# Nanobody mutations against a glycerol dehydratase reactivase subunit

Target sequence: MRPVEQERPTIKVFVASGYGRPATLLMLLHGIEEESIPFQVLEEQKGDAVALAWEASHQSRLEVGLGLDHDKLALHFGKLEADHPLFVISARSPEEQVRAIGANAARLVKKLPFKPLERQEEVNR

Starting nanobody (VHH): QVQLQESGGGLVQAGGSLRLSCAASGSNIINDYVGWYRQAPGKQREFVAISYREDLEYAGSVKGRFTISRDNAKNTVYLQMNSLEPEDTAVYYCNVLRGSRFYWGQGTQVTVSA

Modelled complex:
Amino acid sequence: MRPVEQERPTIKVFVASGYGRPATLLMLLHGIEEESIPFQVLEEQKGDAVALAWEASHQSRLEVGLGLDHDKLALHFGKLEADHPLFVISARSPEEQVRAIGANAARLVKKLPFKPLERQEEVNR
Amino acid sequence: QVQLQESGGGLVQAGGSLRLSCAASGSNIINDYVGWYRQAPGKQREFVAISYREDLEYAGSVKGRFTISRDNAKNTVYLQMNSLEPEDTAVYYCNVLRGSRFYWGQGTQVTVSA
Repeated sequence: MRPVEQERPTIKVFVASGYGRPATLLMLLHGIEEESIPFQVLEEQKGDAVALAWEASHQSRLEVGLGLDHDKLALHFGKLEADHPLFVISARSPEEQVRAIGANAARLVKKLPFKPLERQEEVNR
Repeated sequence: QVQLQESGGGLVQAGGSLRLSCAASGSNIINDYVGWYRQAPGKQREFVAISYREDLEYAGSVKGRFTISRDNAKNTVYLQMNSLEPEDTAVYYCNVLRGSRFYWGQGTQVTVSA
């Protein structure tokens, strides 16, 4: 006998239209999976990473959203202003940083300390 | 629900080739993220290759030597491994992401001897 399905609150992960970096997406999702919080991926979204993360946080009953575009990965929280995400890193960040921003989305839900993320401000010239 | 079974591992000399297979059952995986990961003793599991629709990606250490492919009629994903090196020795895992859930195979051992 099948149990009645219930929708669980999830972290929302919005992926921009034409997103072509599946390894990066899965790395981030493994970070969430390691912290045991449910997530839902919505693909083909319109907007940049920060806008997507903000929209995702407002569609999440957990108020936590992630946004991915070709350039950046962003973590947002529903109580923050749209242009002030909690974290932003390069989409080309090392694997451990990509995994960490995913883990931090879950840690935000659990109210646990964040894993450190390196700032992506300097261009090496 | 998807169940994954890897096969094709074994012992091979450096410079040799192997083809790994990941047979999926329960439902087709045509529209899923499908990939290969590996874990060597004492190391963290690392990305090897992934396929999603038209998009393919490879780890830098295997690019040009490994090729991921699919046979949709057999609901199977392959990893062709050429020019194998001792550093490729690991347990190789098939992985599928469908919607909100990861599915993992049990792994297949690949051992490359000098």

The target was an Oscillospiraceae protein of the glycerol dehydratase reactivase beta/small subunit family, possibly a single domain of it. Its site comprised a loop (Tyr19 to Arg21), helical residues from Pro22 to Glu33, a strand (Phe39 to Glu43), and helical Glu95, Glu96 and Arg99.

All structures and binding outcomes here were computed, not measured. Numbering is sequential along each chain rather than by an antibody scheme. Every mutation was in the nanobody, and the template was the best design so far.

## Trial 1

The mutations were p.Tyr52Gly in CDR2, and p.Ser100Thr and p.Phe102Leu in CDR3. Tyr52 had contacted target Pro22 and Glu43, Ser100 had hydrogen-bonded to the target's Phe39 backbone, and Phe102 had covered target Leu26, Leu29, His30, Glu33 and Phe39.

The variant scored far below the starting design, with no reliable placement. No single mutation could be blamed.

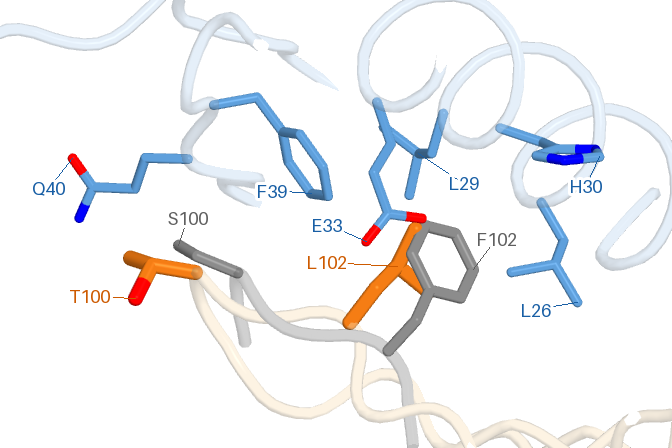
Positions of p.Phe102Leu and p.Ser100Thr (old side chains gray, new orange) near target Leu26, His30 and Phe39 (blue). The close-ups each come from a single predicted structure, whose polar contacts are dashed; only those that persist from model to model count as bonds in the text.

## Trial 2

This trial paired p.Glu57Asp (CDR2) with p.Phe102Arg. Glu57 had touched target Arg21 and hydrogen-bonded to the Ala23 backbone, while Phe102 lay between the target's helix and strand.

Predicted binding was stronger, and this became the template. Asp57 kept the backbone bond, Arg102 formed a salt bridge with target Glu33, and nanobody Gly99 gained a backbone hydrogen bond with target Val41. These polar contacts may have offset lost hydrophobic packing.

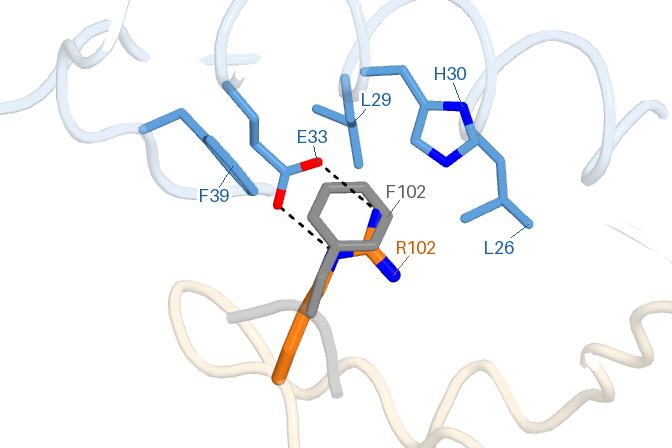
The p.Phe102Arg site, with target Leu29, His30 and Glu33.

## Trial 3

In CDR3, p.Leu97Phe and p.Ser100Thr enlarged residues resting against target Phe39 and Gln40, respectively.

The modelled interaction got much weaker, and its geometry was uncertain. Crowding beside the strand was one possible cause.

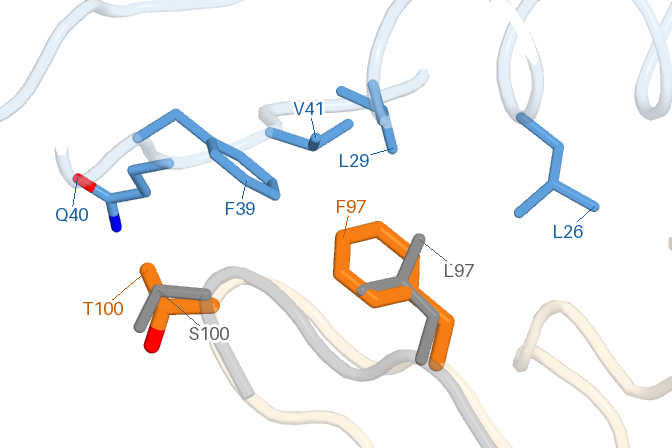
Mutations p.Leu97Phe and p.Ser100Thr beside target Phe39 and Gln40.

## Trial 4

Next came p.Tyr52Trp and p.Gly99Gln. Tyr52 had leaned on target Glu43, and Gly99 had paired backbones with target Val41.

The pair scored far below the template and could not be docked confidently. Either larger residue might have fitted poorly.

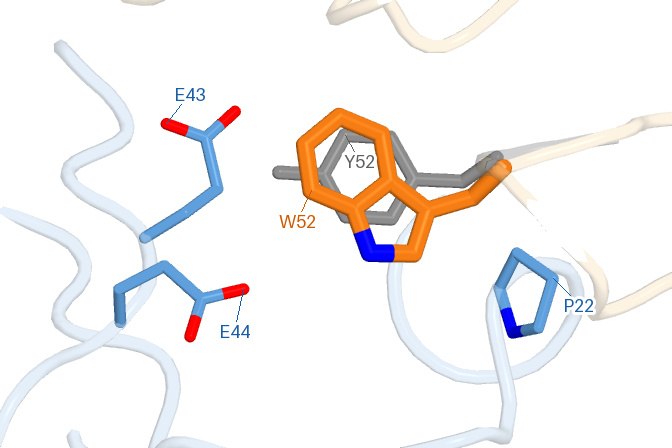
Position of p.Tyr52Trp near target Pro22 and Glu43.

## Trial 5

The mutations p.Ile50Leu and p.Asp55His (CDR2) accompanied p.Ser100Trp. Ile50 had contacted target Pro22, Ala23 and Leu26; Asp55, target Gly20 and Pro22; and Ser100, target Gln40.

Predicted binding was much weaker. Without a dependable complex, the cause stayed unresolved.

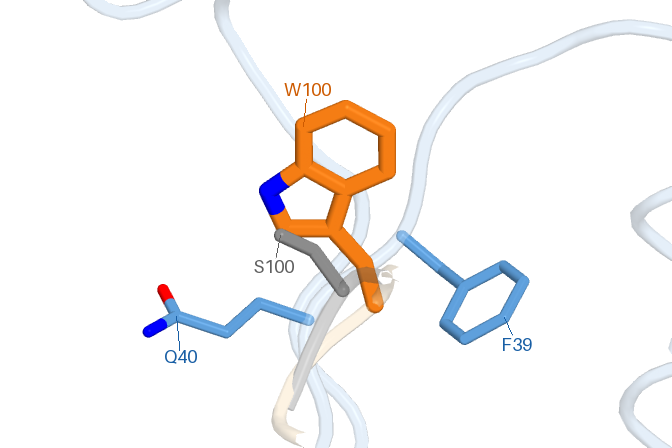
The p.Ser100Trp variant, overlaid on the template's pose, near target Phe39 and Gln40.

## Trial 6

Here p.Ile50Leu was combined with p.Asp57Gly. Both original residues had met target Pro22 and Ala23, with Asp57 bonding to the Ala23 backbone.

This variant fell far below the template, its position unsettled. Glycine removed a hydrogen-bond acceptor and leucine moved a branch point, and either could have mattered.

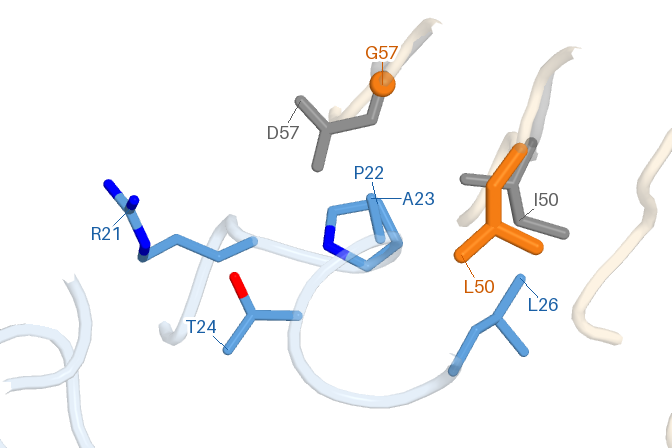
Mutations p.Ile50Leu and p.Asp57Gly, overlaid on the template's pose, near target Pro22, Ala23 and Leu26.

## Trial 7

Alone, p.Asp57Glu lengthened the side chain bonded to the target's Ala23 backbone.

The modelled interaction became much weaker, with no trustworthy arrangement. Glutamate had made that same bond in the starting design, so its effect probably depended on the rest of the sequence.

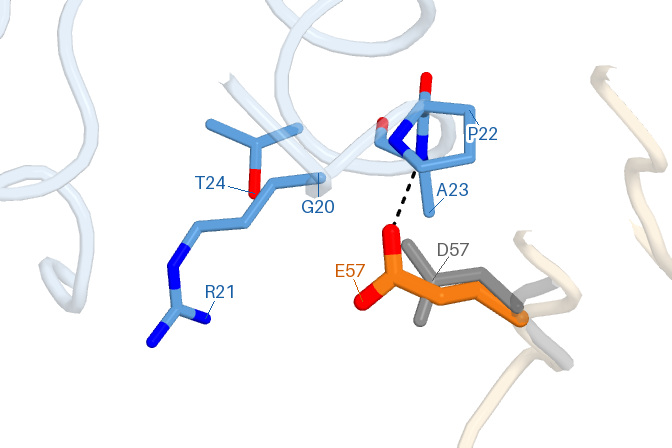
The p.Asp57Glu site beside target Arg21, Pro22 and Ala23.

## Trial 8

With p.Asp55His and p.Arg102Ser, the trial changed a contact with target Gly20 and Pro22 and the salt-bridge partner of target Glu33.

It scored far below the template and lacked a credible pose. Serine offered neither charge nor much packing surface, though His55 could also have been responsible.

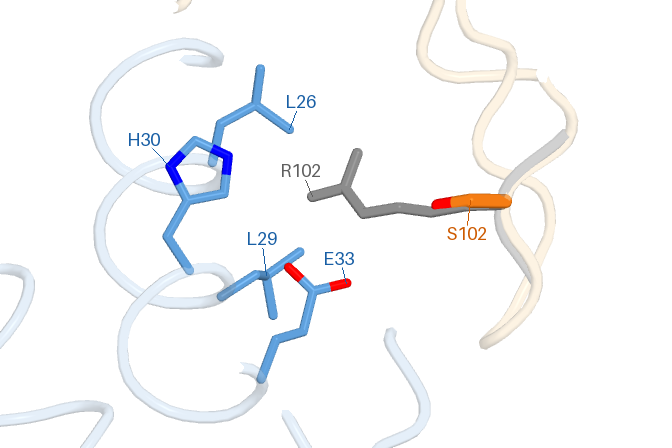
The p.Arg102Ser variant, overlaid on the template's pose, near target His30 and Glu33.

## Trial 9

CDR2 received p.Tyr52Asp, p.Asp55Glu and p.Leu56Met. Tyr52 had touched target Glu43, Asp55 had met target Gly20 and Pro22, and Leu56 had grazed Pro22.

Predicted binding was far weaker, and the placement unreliable. Repulsion between Asp52 and target Glu43 was plausible but not isolated.

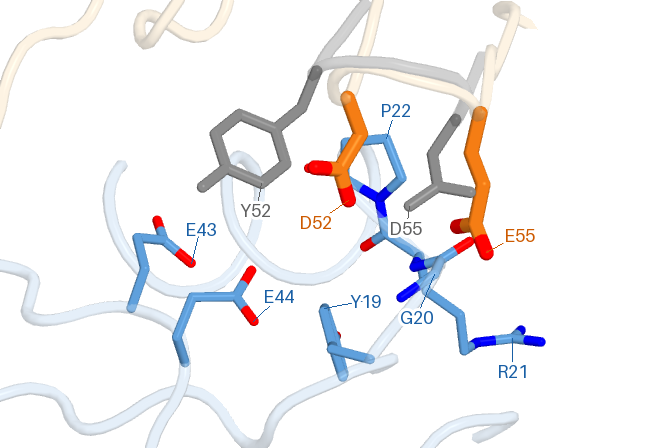
Mutations p.Asp55Glu and p.Tyr52Asp, overlaid on the template's pose, near target Pro22 and Glu43.

## Trial 10

The mutations p.Tyr52His and p.Leu56Ile altered the residue against target Glu43 and the one skimming target Pro22.

The modelled interaction got stronger, and both were carried forward. His52 hydrogen-bonded to Glu43, and nanobody Arg53 gained a salt bridge to it, while Ile56 stayed peripheral. Better pairing with that carboxylate may have explained the gain.

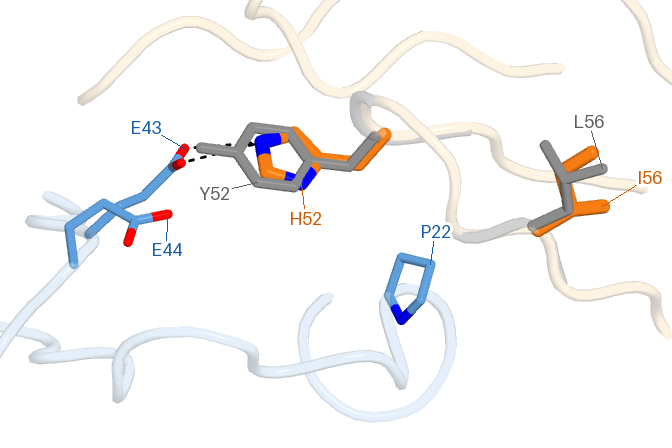
Mutations p.Tyr52His and p.Leu56Ile near target Pro22, Glu43 and Glu44.

## Trial 11

This trial combined p.Tyr33His (CDR1), p.His52Tyr and p.Arg53Met. Tyr33 had contacted target Pro22, Leu25 and Glu43, His52 had bonded to Glu43, and Arg53 had formed salt bridges with target Glu43 and Glu44.

The combination scored far below the template, leaving no convincing complex. Changing Glu43's partners together, including a positive charge, may have been costly.

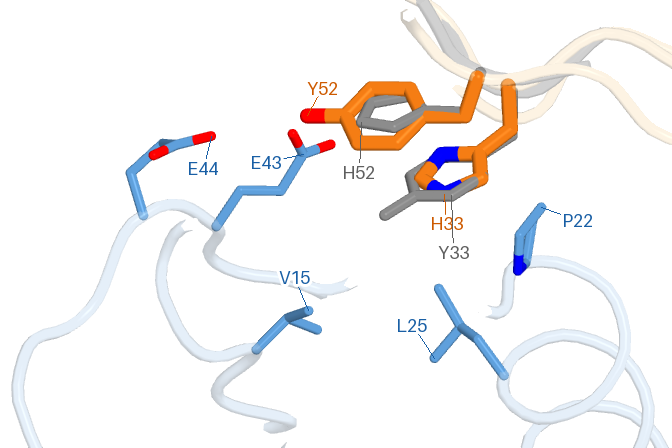
Mutations p.Tyr33His and p.His52Tyr, overlaid on the template's pose, near target Pro22, Leu25 and Glu43.

## Trial 12

The single mutation p.Gly99Lys put a side chain on the residue whose backbone bonded to target Val41.

Predicted binding was much weaker. Lys99 only brushed target Phe39, Gln40 and Val41, and the bond was gone. Glycine's small size or flexibility probably allowed the close approach.

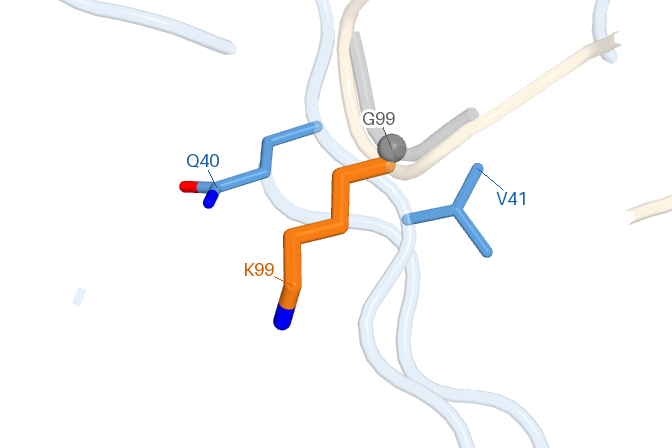
The p.Gly99Lys site beside target Gln40 and Val41.

## Trial 13

The mutations were p.Asn31Asp (CDR1) and p.Arg101Lys (CDR3). Asn31 had only marginally reached target Glu43, and Arg101 had no consistent partner.

The variant scored far below the template. Contacts were essentially unchanged and did not explain the drop.

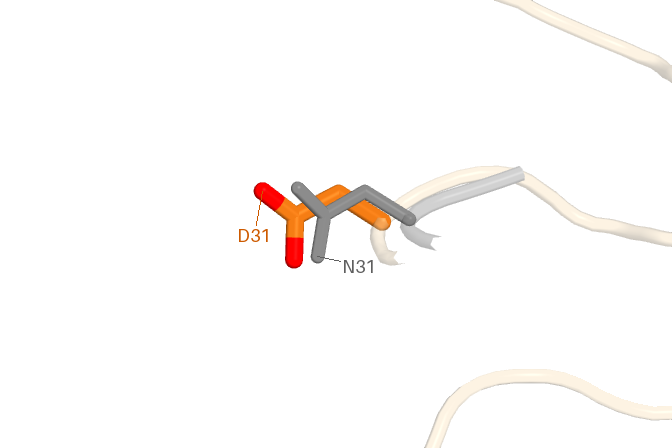
The p.Asn31Asp site, with no target residue close enough to draw.

## Trial 14

On its own, p.Arg102Leu replaced the salt-bridge partner of target Glu33 with a hydrophobic residue.

The modelled interaction got much stronger, giving a new template. Leu102 nestled against target Leu29, His30, Glu33 and Phe39. Nanobody Tyr33 gained a hydrogen bond to target Glu43 and Asn95 one to target His30, while nanobody His52 and Tyr37 lost theirs.

Filling this partly nonpolar patch appeared more valuable than the salt bridge. Leucine had also featured in trial 1, suggesting that its companions or background caused that loss.

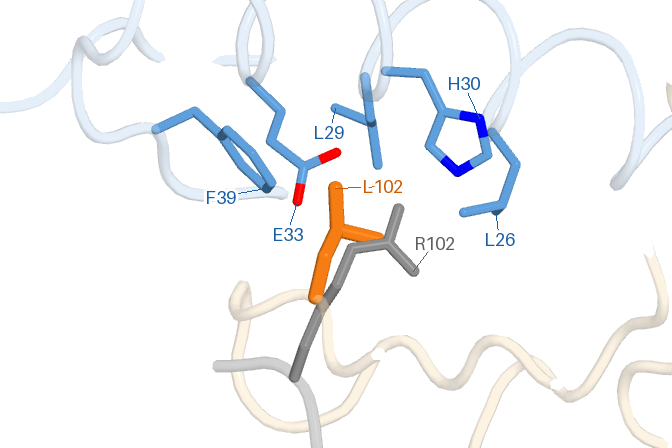
The p.Arg102Leu site among target Leu29, His30, Glu33 and Phe39.

## Trial 15

Next were p.Tyr33Met and p.Asn95Gln (CDR3). Tyr33 had spanned target Pro22, Leu25 and Leu26 while bonding to Glu43, and Asn95 had bonded to target His30.

Predicted binding was far weaker, with no well-defined pose. Methionine lacked tyrosine's ring and hydroxyl, and glutamine may have overreached.

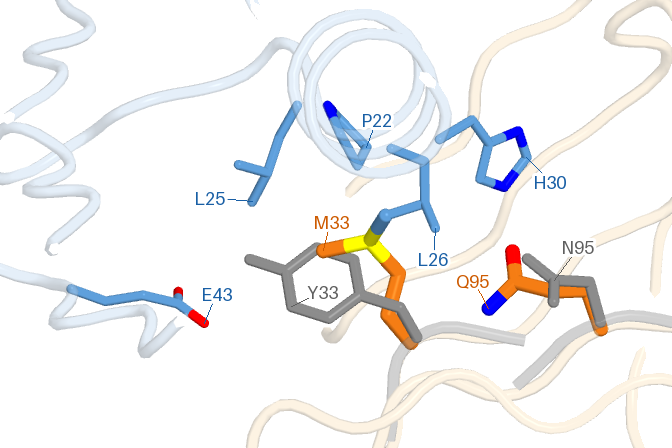
Mutations p.Tyr33Met and p.Asn95Gln near target Leu26, His30 and Glu43.

## Trial 16

This trial introduced p.Asp57Glu, p.Arg98His and p.Ser100Asn. Asp57 had bonded to the target's Ala23 backbone, and CDR3's Arg98 had no lasting contact. Ser100 had touched target Phe39 and Gln40 and bonded to the Val41 backbone.

The variant scored above the template and replaced it. Glu57 additionally reached target Arg21, His98 remained unengaged, and Asn100 kept the Gln40 and Val41 contacts. These modest changes did not identify a cause.

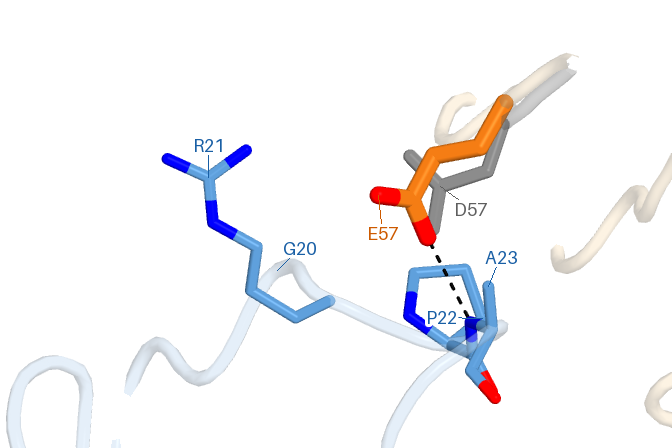
The p.Asp57Glu site with target Arg21, Pro22 and Ala23.

## Trial 17

The reversal p.Glu57Asp shortened the residue contacting target Arg21, Pro22 and Ala23.

Predicted binding was about the same, and the template was retained. Asp57 merely grazed Ala23, so these contacts seemed dispensable here. Trial 16's gain therefore more likely came from His98, Asn100 or both.

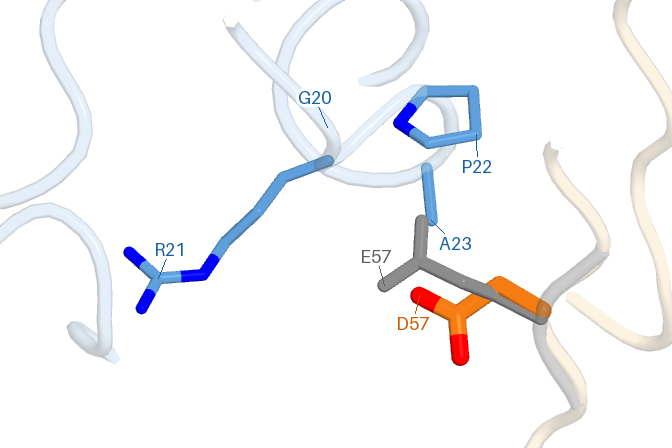
The p.Glu57Asp site beside target Arg21, Pro22 and Ala23.

## The best design

The design from trial 16 was best overall: QVQLQESGGGLVQAGGSLRLSCAASGSNIINDYVGWYRQAPGKQREFVAISHREDIEYAGSVKGRFTISRDNAKNTVYLQMNSLEPEDTAVYYCNVLHGNRLYWGQGTQVTVSA

It carried p.Tyr52His, p.Leu56Ile, p.Arg98His, p.Ser100Asn and p.Phe102Leu, and scored far above the start with a confidently modelled interface.

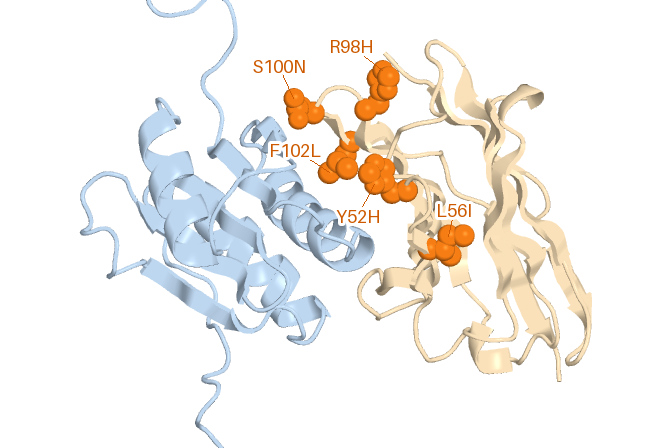
The final complex, with the target pale blue, the nanobody pale orange and side chains differing from the start as orange spheres.

## What the target wants

The predictions favored hydrophobic coverage of the target's helix and strand. The clearest case was nanobody Leu102, in preference to arginine, against target Leu29, His30 and Phe39. Nanobody Leu97 adjoined it, while Tyr33 and Ile50 covered target Pro22 and Leu26.

Polar partners completed the modelled interface: nanobody Tyr33 for target Glu43, Asn95 for target His30, and Asn100 for the target's Val41 backbone. In the framework, Trp104 bonded to target Glu33, and Gln44 and the Arg45 backbone to target Arg99. Nanobody position 57 accepted either acidic residue in the final background, though not in an earlier one.

The predictions argued against replacing nanobody Gly99 with a long side chain. More tentatively, because these mutations came only in combinations, they disfavored replacing Tyr33 or Ile50, bulky aromatics at positions 97 and 100, and added negative charge near target Glu43.